Researcher: A tryptophan in a helix is the most distinctive residue at this site on a Comamonadaceae excisionase. The binder is a nanobody, numbered sequentially rather than by an antibody scheme.

Target: MKHTVTPKASTGTTVQPSIEPEWVLAAKYHELTGVTPTAVHQRRKEGKWLDGTHCAVINRRLYVNVRKADEWIRNQISQRQRAF

Starting binder: EVQLVESGGGLVQPGGSLTLSCAASGFTFSHNIMAWYRQAPGKKRELVAGILTVGRTVYMDSVKGRFTISRDNAKNSVYLQMNSLRAEDTAVYYCARHDPDDPSGDPEVDSWGQGTLVTVSS

This is the structural model for those sequences.
């Protein structure tokens, strides 16, 4: 799916996507980002992604919270920089 | 073969502007996080800006408000607009990619470009 939105950012005149779904099936998350359901399961297994925060299993389906997953990735990148 | 080719570096006076470009090939561009790093002589390579697959950005504090990262998935390219340049921005700037489908989840750089030199000198 294309990332075609009418963006507004929270600072100044920037644009923020307003229709992006917060929770998506892991297969859709893979389509959007390249992260496979296998990687999501691994992060859950290792306690890095928490059910109810980054991901969830509902009716035997794995879902990912796109915003929380992105926040986690950004924090990993930032922590790596700041730790040194 | 993965290739990241930077361009746009040069000599600029303090307060000036430059736009860096990075042309990418050999991987699924839209599924990779793209970033700019820089390294000044005698210093560690440091993240300047990153742009996630869905477009969210991260910036180091010292460049926030002055630098803007963007990507064009149709052109397999990532850009860094650098405004209000300062002497401390002098460095070799590297394009980098990170495949977020890393089994460990660690945000390691998977590929580096060769770098483009930015010199800010009065």
């Amino acid at each position: 799916m294309k990332h075609t939105v009418t963006p507004k950012a929270s600072t100044g005149t920037t644009v923020q996507p307003s229709i992006e779904p917060e929770w998506v099936l892991a297969a859709k998350y893979h389509e959007l980002t390249g992260v496979t359901p296998t990687a999501v399961h691994q992060r859950r297994k290792e306690g890095k992604w928490l059910d109810g925060t980054h991901c969830a299993v509902i009716n035997r389906r794995l879902y990912v919270n796109v915003r929380k997953a992105d926040e986690w990735i950004r924090n990993q990148i930032s922590q790596r920089q700041r730790a040194f | 073969e993965v290739q990241l080719v930077e361009s746009g570096g040069g000599l600029v006076q303090p307060g000036g502007s430059l736009t860096l470009s990075c042309a990418a090939s050999g991987f699924t561009f839209s599924h990779n996080i793209m970033a700019w790093y820089r390294q000044a002589p005698g210093k560690k390579r440091e993240l300047v800006a990153g742009i996630l697959t869905v477009g969210r950005t991260v910036y180091m504090d010292s460049v926030k408000g002055r630098f803007t990262i963007s990507r064009d998935n149709a052109k397999n390219s990532v850009y860094l607009q650098m405004n209000s340049l300062r002497a401390e921005d002098t460095a070799v700037y590297y394009c980098a990619r990170h495949d977020p489908d890393d089994p460990s989840g660690d945000p390691e750089v998977d590929s580096w470009g060769q770098g483009t030199l930015v010199t800010v000198s009065s």

Modeller: Every structure and binding effect here is computed, not measured.

Researcher: Binder V58, in CDR2, only grazes target R74 and S78. What consequence does V58->F have for binding?

Modeller: Predicted binding becomes much stronger. F58 rests against target R74 and I77, and the pose shifts, bringing binder H98 onto I77 too. The ring probably reaches nonpolar surface that valine cannot cover. This mutant becomes the parent sequence.

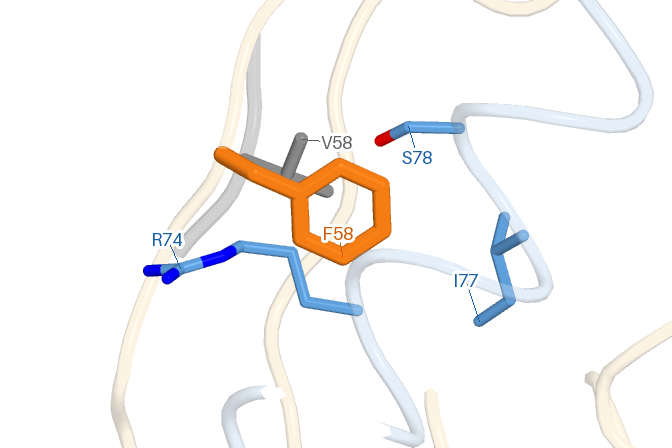
V58->F beside target R74, I77 and S78, with the old side chain gray, the new one orange and target residues blue. Only one of the repeated predictions is pictured each time, with dashes for its possible hydrogen bonds; the text follows the consensus of the predictions, so the two can differ.

Researcher: Binder T53 touches target T33, F58 meets R74 and I77, and P103 in CDR3 lies against W72, I73, Q76 and I77. True or false: T53->S + F58->L + P103->Y weakens binding.

Modeller: True, it is predicted to be far weaker. No reliable pose emerges, so contacts cannot single out a cause.

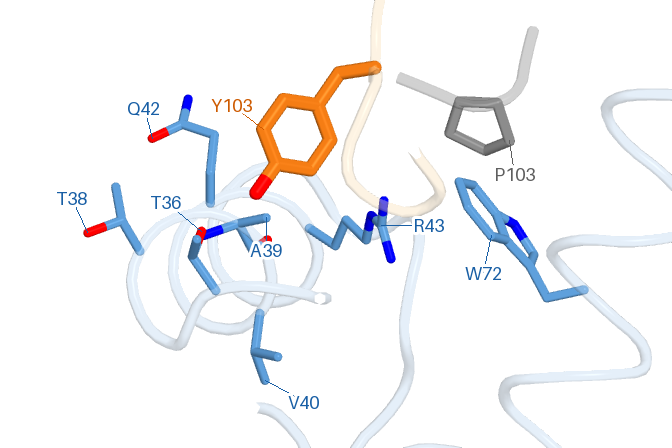
P103->Y laid onto the parent pose, near target T36, A39, R43 and W72.

Researcher: Binder H31, in CDR1, hydrogen-bonds to the target's E31 backbone and touches T33 and G34, while H98 and P103 both meet target I77. Does H31->T + H98->I + P103->I improve on the parent sequence?

Modeller: No, predicted binding declines. In a shifted pose, I98 keeps target I77, T31 just brushes T33, and I103 moves to T38 and A39. Lost contacts in both loops may contribute.

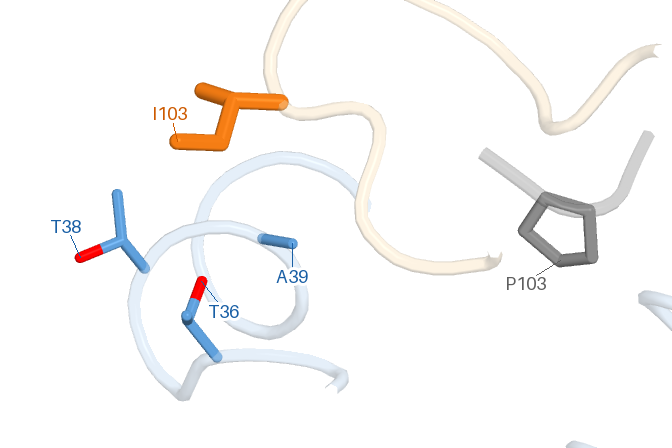
P103->I near target T36, T38 and A39, with the old binder laid onto the new pose.

Researcher: Binder H31 bonds to target E31, P100 touches V35, and D101 hydrogen-bonds to T36. Label H31->L + P100->L + D101->H as gain, loss or neutral.

Modeller: Neutral, as modelled, so the parent stays. The pose shifts: L31 touches target T33, L100 meets V35 and I73, and H101 bonds to the T33 backbone. Binder D106 gains a salt bridge to target K48. The new contacts may offset the lost ones.

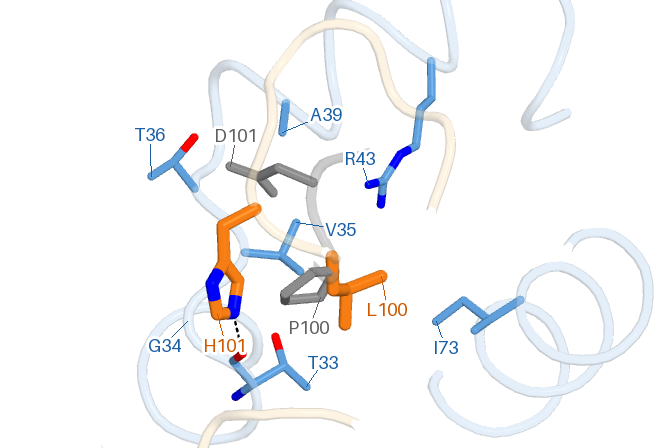
D101->H and P100->L among target T33, V35, T36 and I73.

Researcher: Binder D101 bonds to both the side chain and backbone of target T36. What does D101->F alone do to binding?

Modeller: Predicted binding becomes far weaker, with no dependable pose. Phenylalanine's side chain cannot accept those hydrogen bonds, and its bulk may fit poorly against this target loop.

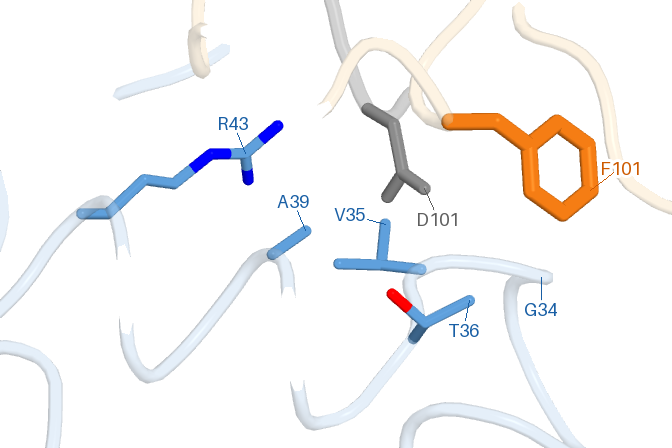
D101->F beside target V35, T36, A39 and R43.

Researcher: Binder V54, in CDR2, skims target L32, T33 and D70. True or false: V54->F makes a weaker binder.

Modeller: False; predicted binding barely shifts, and the parent stays. F54 lies against target L32, T33 and V66, but binder L47 loses its backbone bond to target Q81, possibly cancelling any benefit.

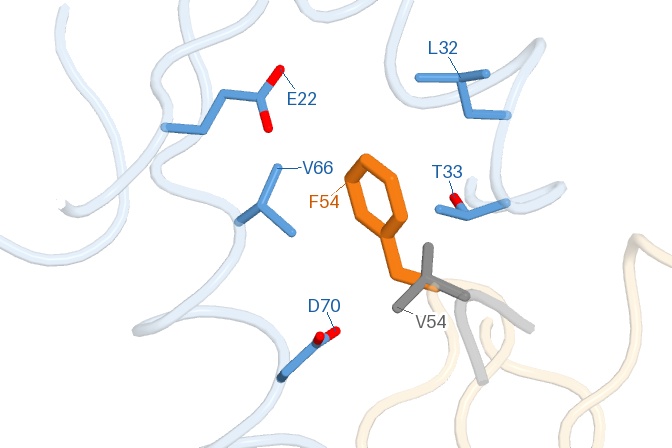
V54->F near target L32, T33, V66 and D70.

Researcher: Binder F58 covers target R74 and I77, D101 bonds to T36, and G105 grazes R80. Compared with the parent sequence, does F58->M + D101->R + G105->Y bind better?

Modeller: No, predicted binding declines sharply, and the pose is unresolved. Losing the ring or reversing the aspartate's charge could matter, but neither is isolated.

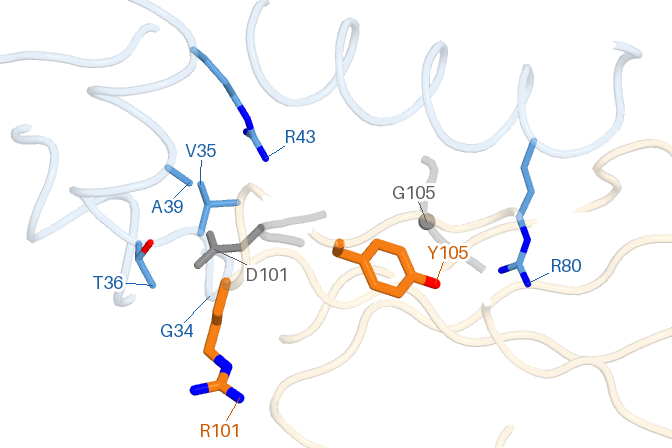
D101->R and G105->Y with target T36, R43 and R80.

Researcher: Consider F58->E alone, replacing the ring against target R74 and I77. Gain, loss or neutral?

Modeller: A large predicted loss, without a trustworthy pose. Glutamate might seem a partner for arginine, but this spot probably rewards covering the isoleucine and the arginine's hydrocarbon stem.

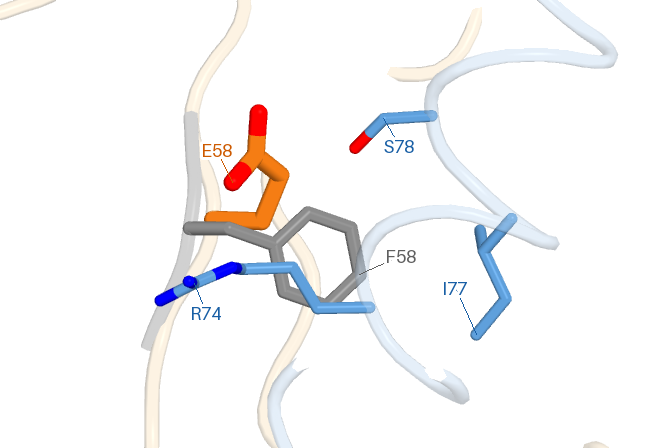
F58->E laid onto the parent pose beside target R74, I77 and S78.

Researcher: Binder H31 bonds to target E31, V54 skims L32 and T33, and H98 touches I77. How does H31->Y + V54->K + H98->L affect binding?

Modeller: It is predicted to become much weaker. K54 meets target L32 and T33 and L98 keeps I77, but Y31 finds no stable partner. The pose shifts, and binder L47 leaves target Q81. These losses plausibly outweigh the new packing.

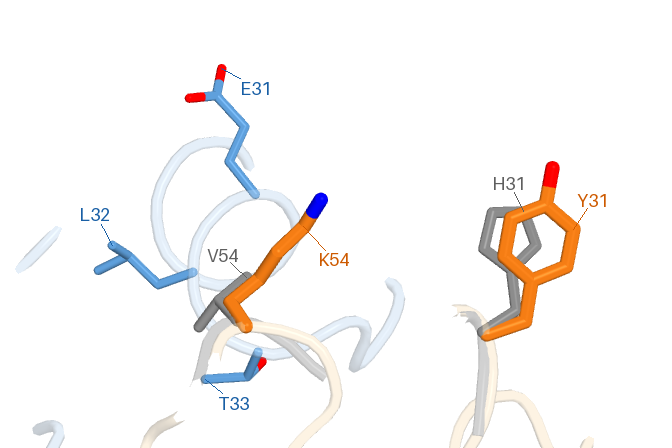
V54->K and H31->Y near target E31, L32 and T33, with the old binder laid onto the new pose.

Researcher: In CDR3, H98 touches target I77, P100 meets V35 and bonds through its backbone to R43, and D102 brushes R43. True or false: H98->F + P100->Y + D102->W weakens binding.

Modeller: True, by a wide predicted margin. F98 retains target I77, but Y100 makes only glancing contact and W102 nothing lasting. The added bulk may displace the loop, since binder D101 loses target A39 and R43.

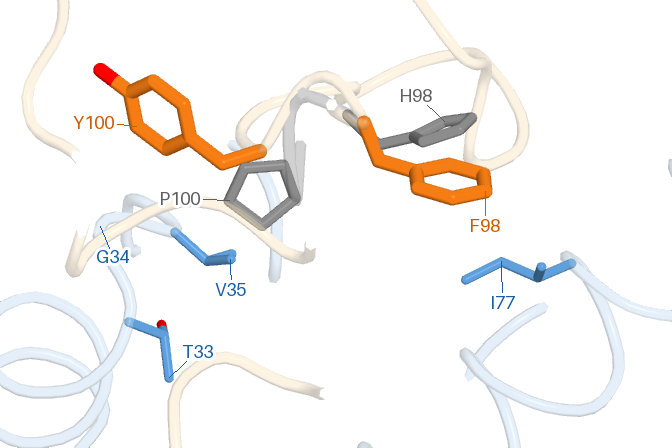
P100->Y and H98->F with target T33, G34, V35 and I77.

Researcher: D101->S puts a smaller polar residue where aspartate bonds to target T36. Is binding improved over the parent sequence?

Modeller: No, computed binding declines. S101 only skims target G34, V35, A39 and R43. Serine is probably too short to reproduce the T36 bonds.

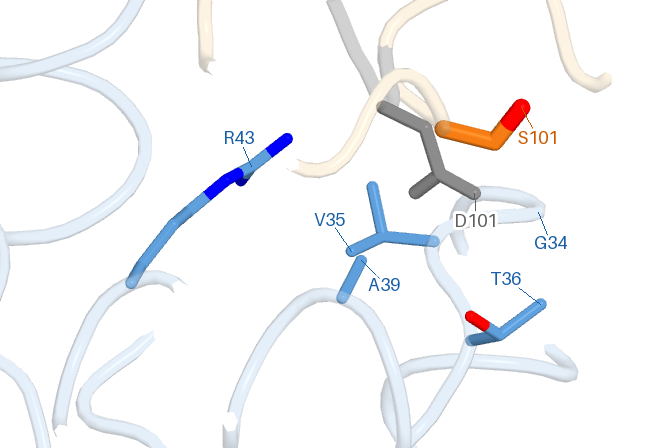
D101->S beside target G34, V35, T36, A39 and R43.

Researcher: Binder S30 has no regular partner, L52 touches target D70, and the S104 backbone bonds to target R80. Label S30->D + L52->D + S104->Y as gain, loss or neutral.

Modeller: Loss, and a large one in the prediction. No convincing pose forms. Repulsion between binder D52 and target D70 is plausible, though the other mutations may contribute.

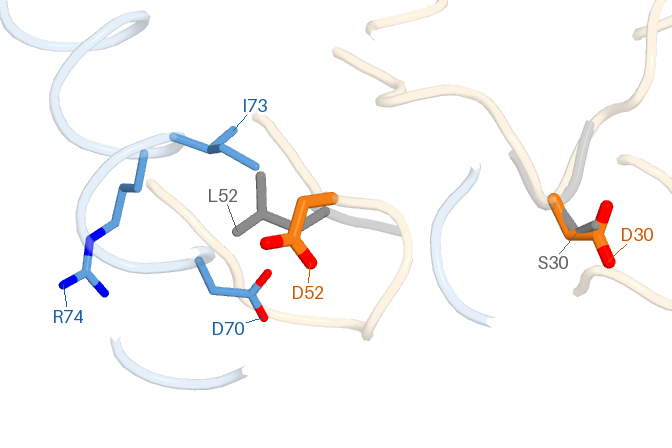
L52->D and S30->D laid onto the parent pose, with target D70, I73 and R74.

Researcher: Binder V54 grazes target D70. Binder R56 forms salt bridges with target E20 and D70 but sits near positive R67, and binder D106 pairs with target R80. What consequence does V54->T + R56->S + D106->S have?

Modeller: Predicted binding becomes stronger, making this the parent sequence. In a shifted pose, T54 hydrogen-bonds to target D70 and S56 to R74, while S106 has no lasting contact. New hydrogen bonds and relief from repulsion may together outweigh the lost salt bridges.

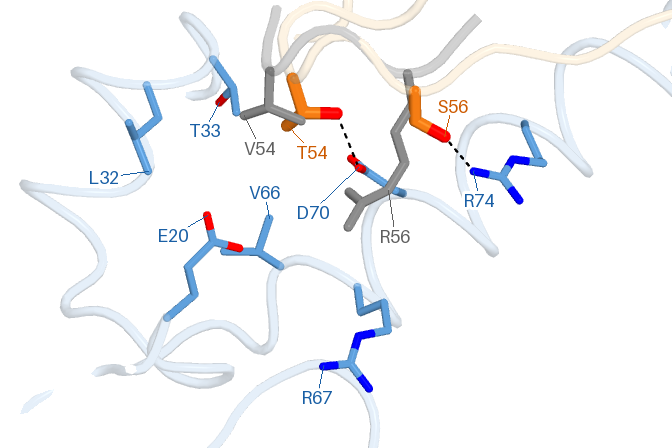
R56->S and V54->T among target E20, R67, D70 and R74.

Researcher: Binder L52 touches target D70, H98 meets I77, and D101 holds V35 and T36. True or false: L52->N + H98->F + D101->N makes a weaker binder.

Modeller: True, far weaker as modelled. N52 bonds to target D70, F98 keeps I77, and N101 bonds to the G34 and T36 backbones. Bonds to the target's T36 side chain and from binder D102 to target R43 disappear, but the contacts hardly explain so large a drop.

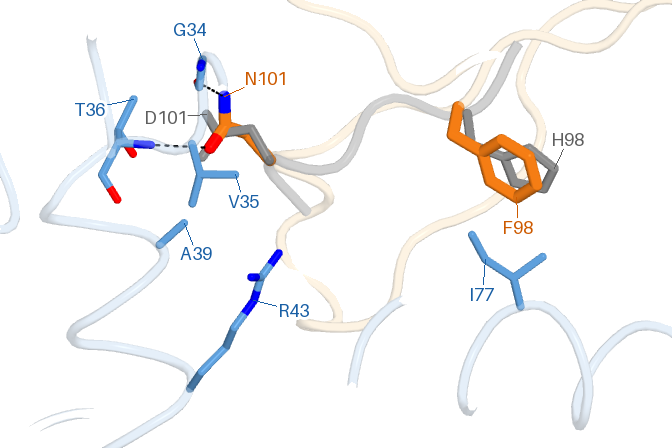
D101->N and H98->F with target G34, V35, T36 and I77.

Researcher: Binder S30 brushes target L32, T53 rests on T33, and the S104 backbone bonds to target K48. Does S30->Y + T53->Y + S104->Q improve on the parent sequence?

Modeller: No, predicted binding falls steeply. Y30 touches target G34, Y53 bonds to target Y29, and Q104 keeps the backbone bond. However, binder H31 loses its packing against target T33 and G34, perhaps crowded out by the tyrosines.

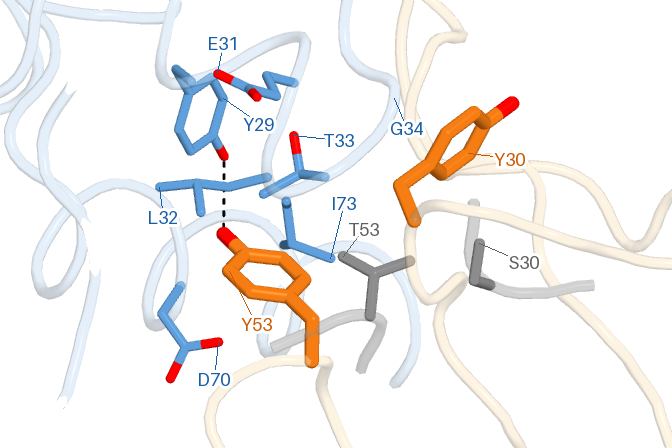
T53->Y and S30->Y near target Y29, L32, T33 and G34.

Researcher: Binder S30 skims target L32, S56 bonds to R74, and P107 in CDR3 touches Q76. Is S30->R + S56->L + P107->I a gain, a loss or neutral?

Modeller: A predicted gain, carried forward as the parent sequence. R30 bonds to the target's E31 backbone, and I107 spreads across W72, I73, Q76 and I77, while L56 only grazes D70 and R74. Wider nonpolar coverage of the helix and the new bond probably help, in unknown proportions.

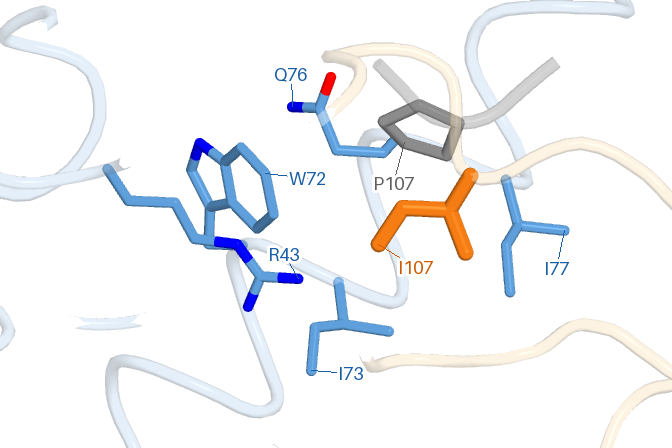
P107->I beside target W72, I73, Q76 and I77.

Researcher: Binder T53 touches target T33, D101 bonds to T36, and E108 brushes R80. What happens to binding with T53->S + D101->W + E108->Y?

Modeller: It is expected to become much weaker. W101 lies against target V35, R43 and I73, and Y108 against R80, but S53 scarcely reaches T33. The added packing apparently cannot repay the lost T36 bonds and other loosened contacts.

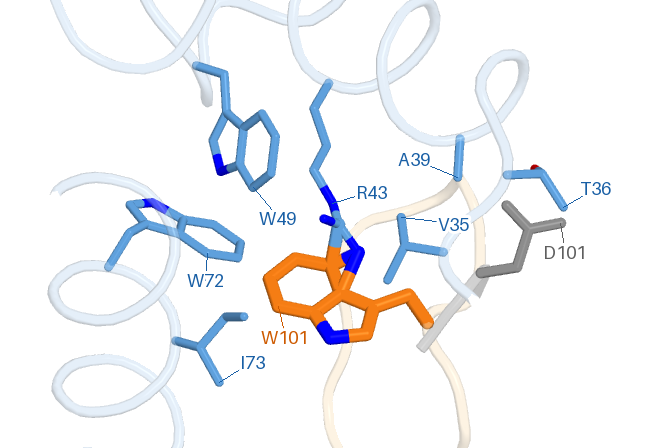
D101->W among target V35, T36, R43 and I73.

Researcher: Binder L52 meets target D70, P100 meets V35 and R43, and S106 grazes Q76. True or false: L52->T + P100->L + S106->P weakens binding.

Modeller: True, predicted binding is far weaker. T52 keeps target D70, L100 adds T33 and I73, and P106 covers W72, I73 and Q76. Binder I107 loses W72 and I73, so these residues may compete for the same surface.

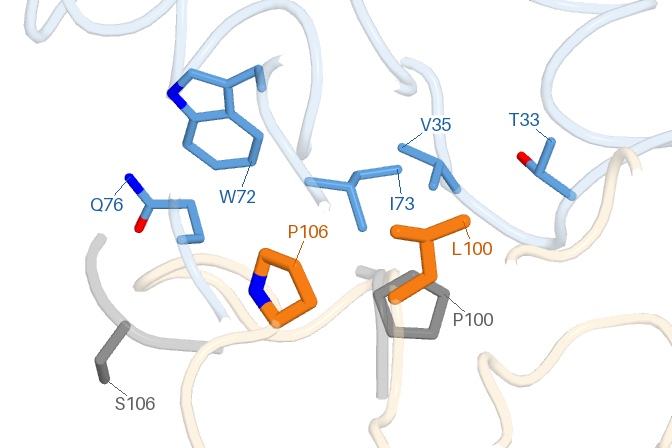
P100->L and S106->P with target T33, V35, W72, I73 and Q76.

Researcher: Binder P100 rests on target V35, S104 now just brushes K48, and I107 covers the W72 patch. Compared with the parent sequence, does P100->R + S104->M + I107->L bind better?

Modeller: No, modelled binding declines. R100 bonds to the target's G34 backbone and M104 touches E46, but L107 misses W72, and binder D101 loses target V35. Isoleucine's shape or proline's rigidity may fit better, though neither is isolated.

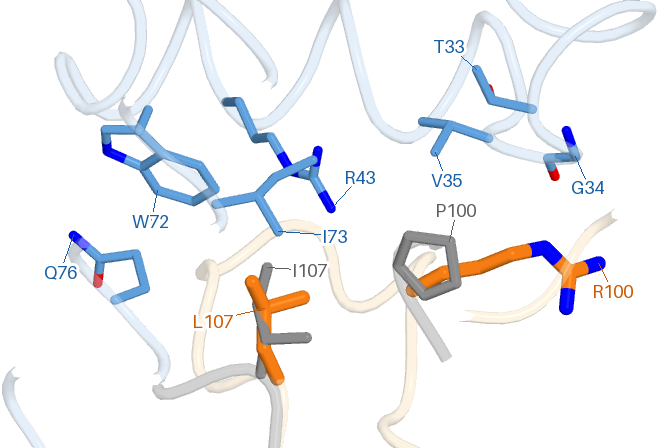
I107->L and P100->R near target G34, V35, W72 and I73.

Researcher: Which design comes out best overall?

Modeller: The one carrying S30->R + V54->T + R56->L + V58->F + D106->S + P107->I, predicted to bind far better than the start, with a confidently modelled interface.

Final binder: EVQLVESGGGLVQPGGSLTLSCAASGFTFRHNIMAWYRQAPGKKRELVAGILTTGLTFYMDSVKGRFTISRDNAKNSVYLQMNSLRAEDTAVYYCARHDPDDPSGSIEVDSWGQGTLVTVSS

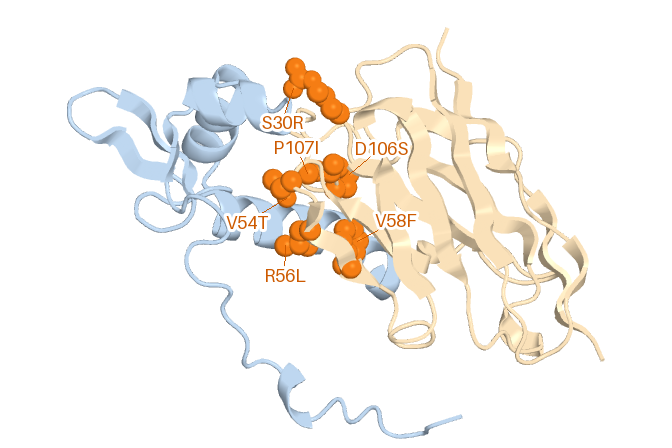
The final complex, with the target pale blue, the binder pale orange and side chains that differ from the start as orange spheres.

Researcher: What does this target want from a binder?

Modeller: The predictions favor nonpolar cover on the target helix from W72 to I77. Binder F58 has the clearest support, from a mutation made alone. Binder I107 spans the patch, and I33, L47 and H98 also gather on target I77.

Around that, they favor well-placed hydrogen bonds: binder D101 to target T36, T54 to D70, R30 and H31 to the E31 backbone, and the backbones of P100 and D102 to R43. Binder T53 and P100 supply compact packing against target T33 and V35.

They disfavor a negative charge at binder position 58, and serine or phenylalanine at 101, where only histidine, alongside other mutations, breaks even. Mutants adding several aromatic residues to the loops also fare poorly, and extra contacts often fail to help when they displace existing ones.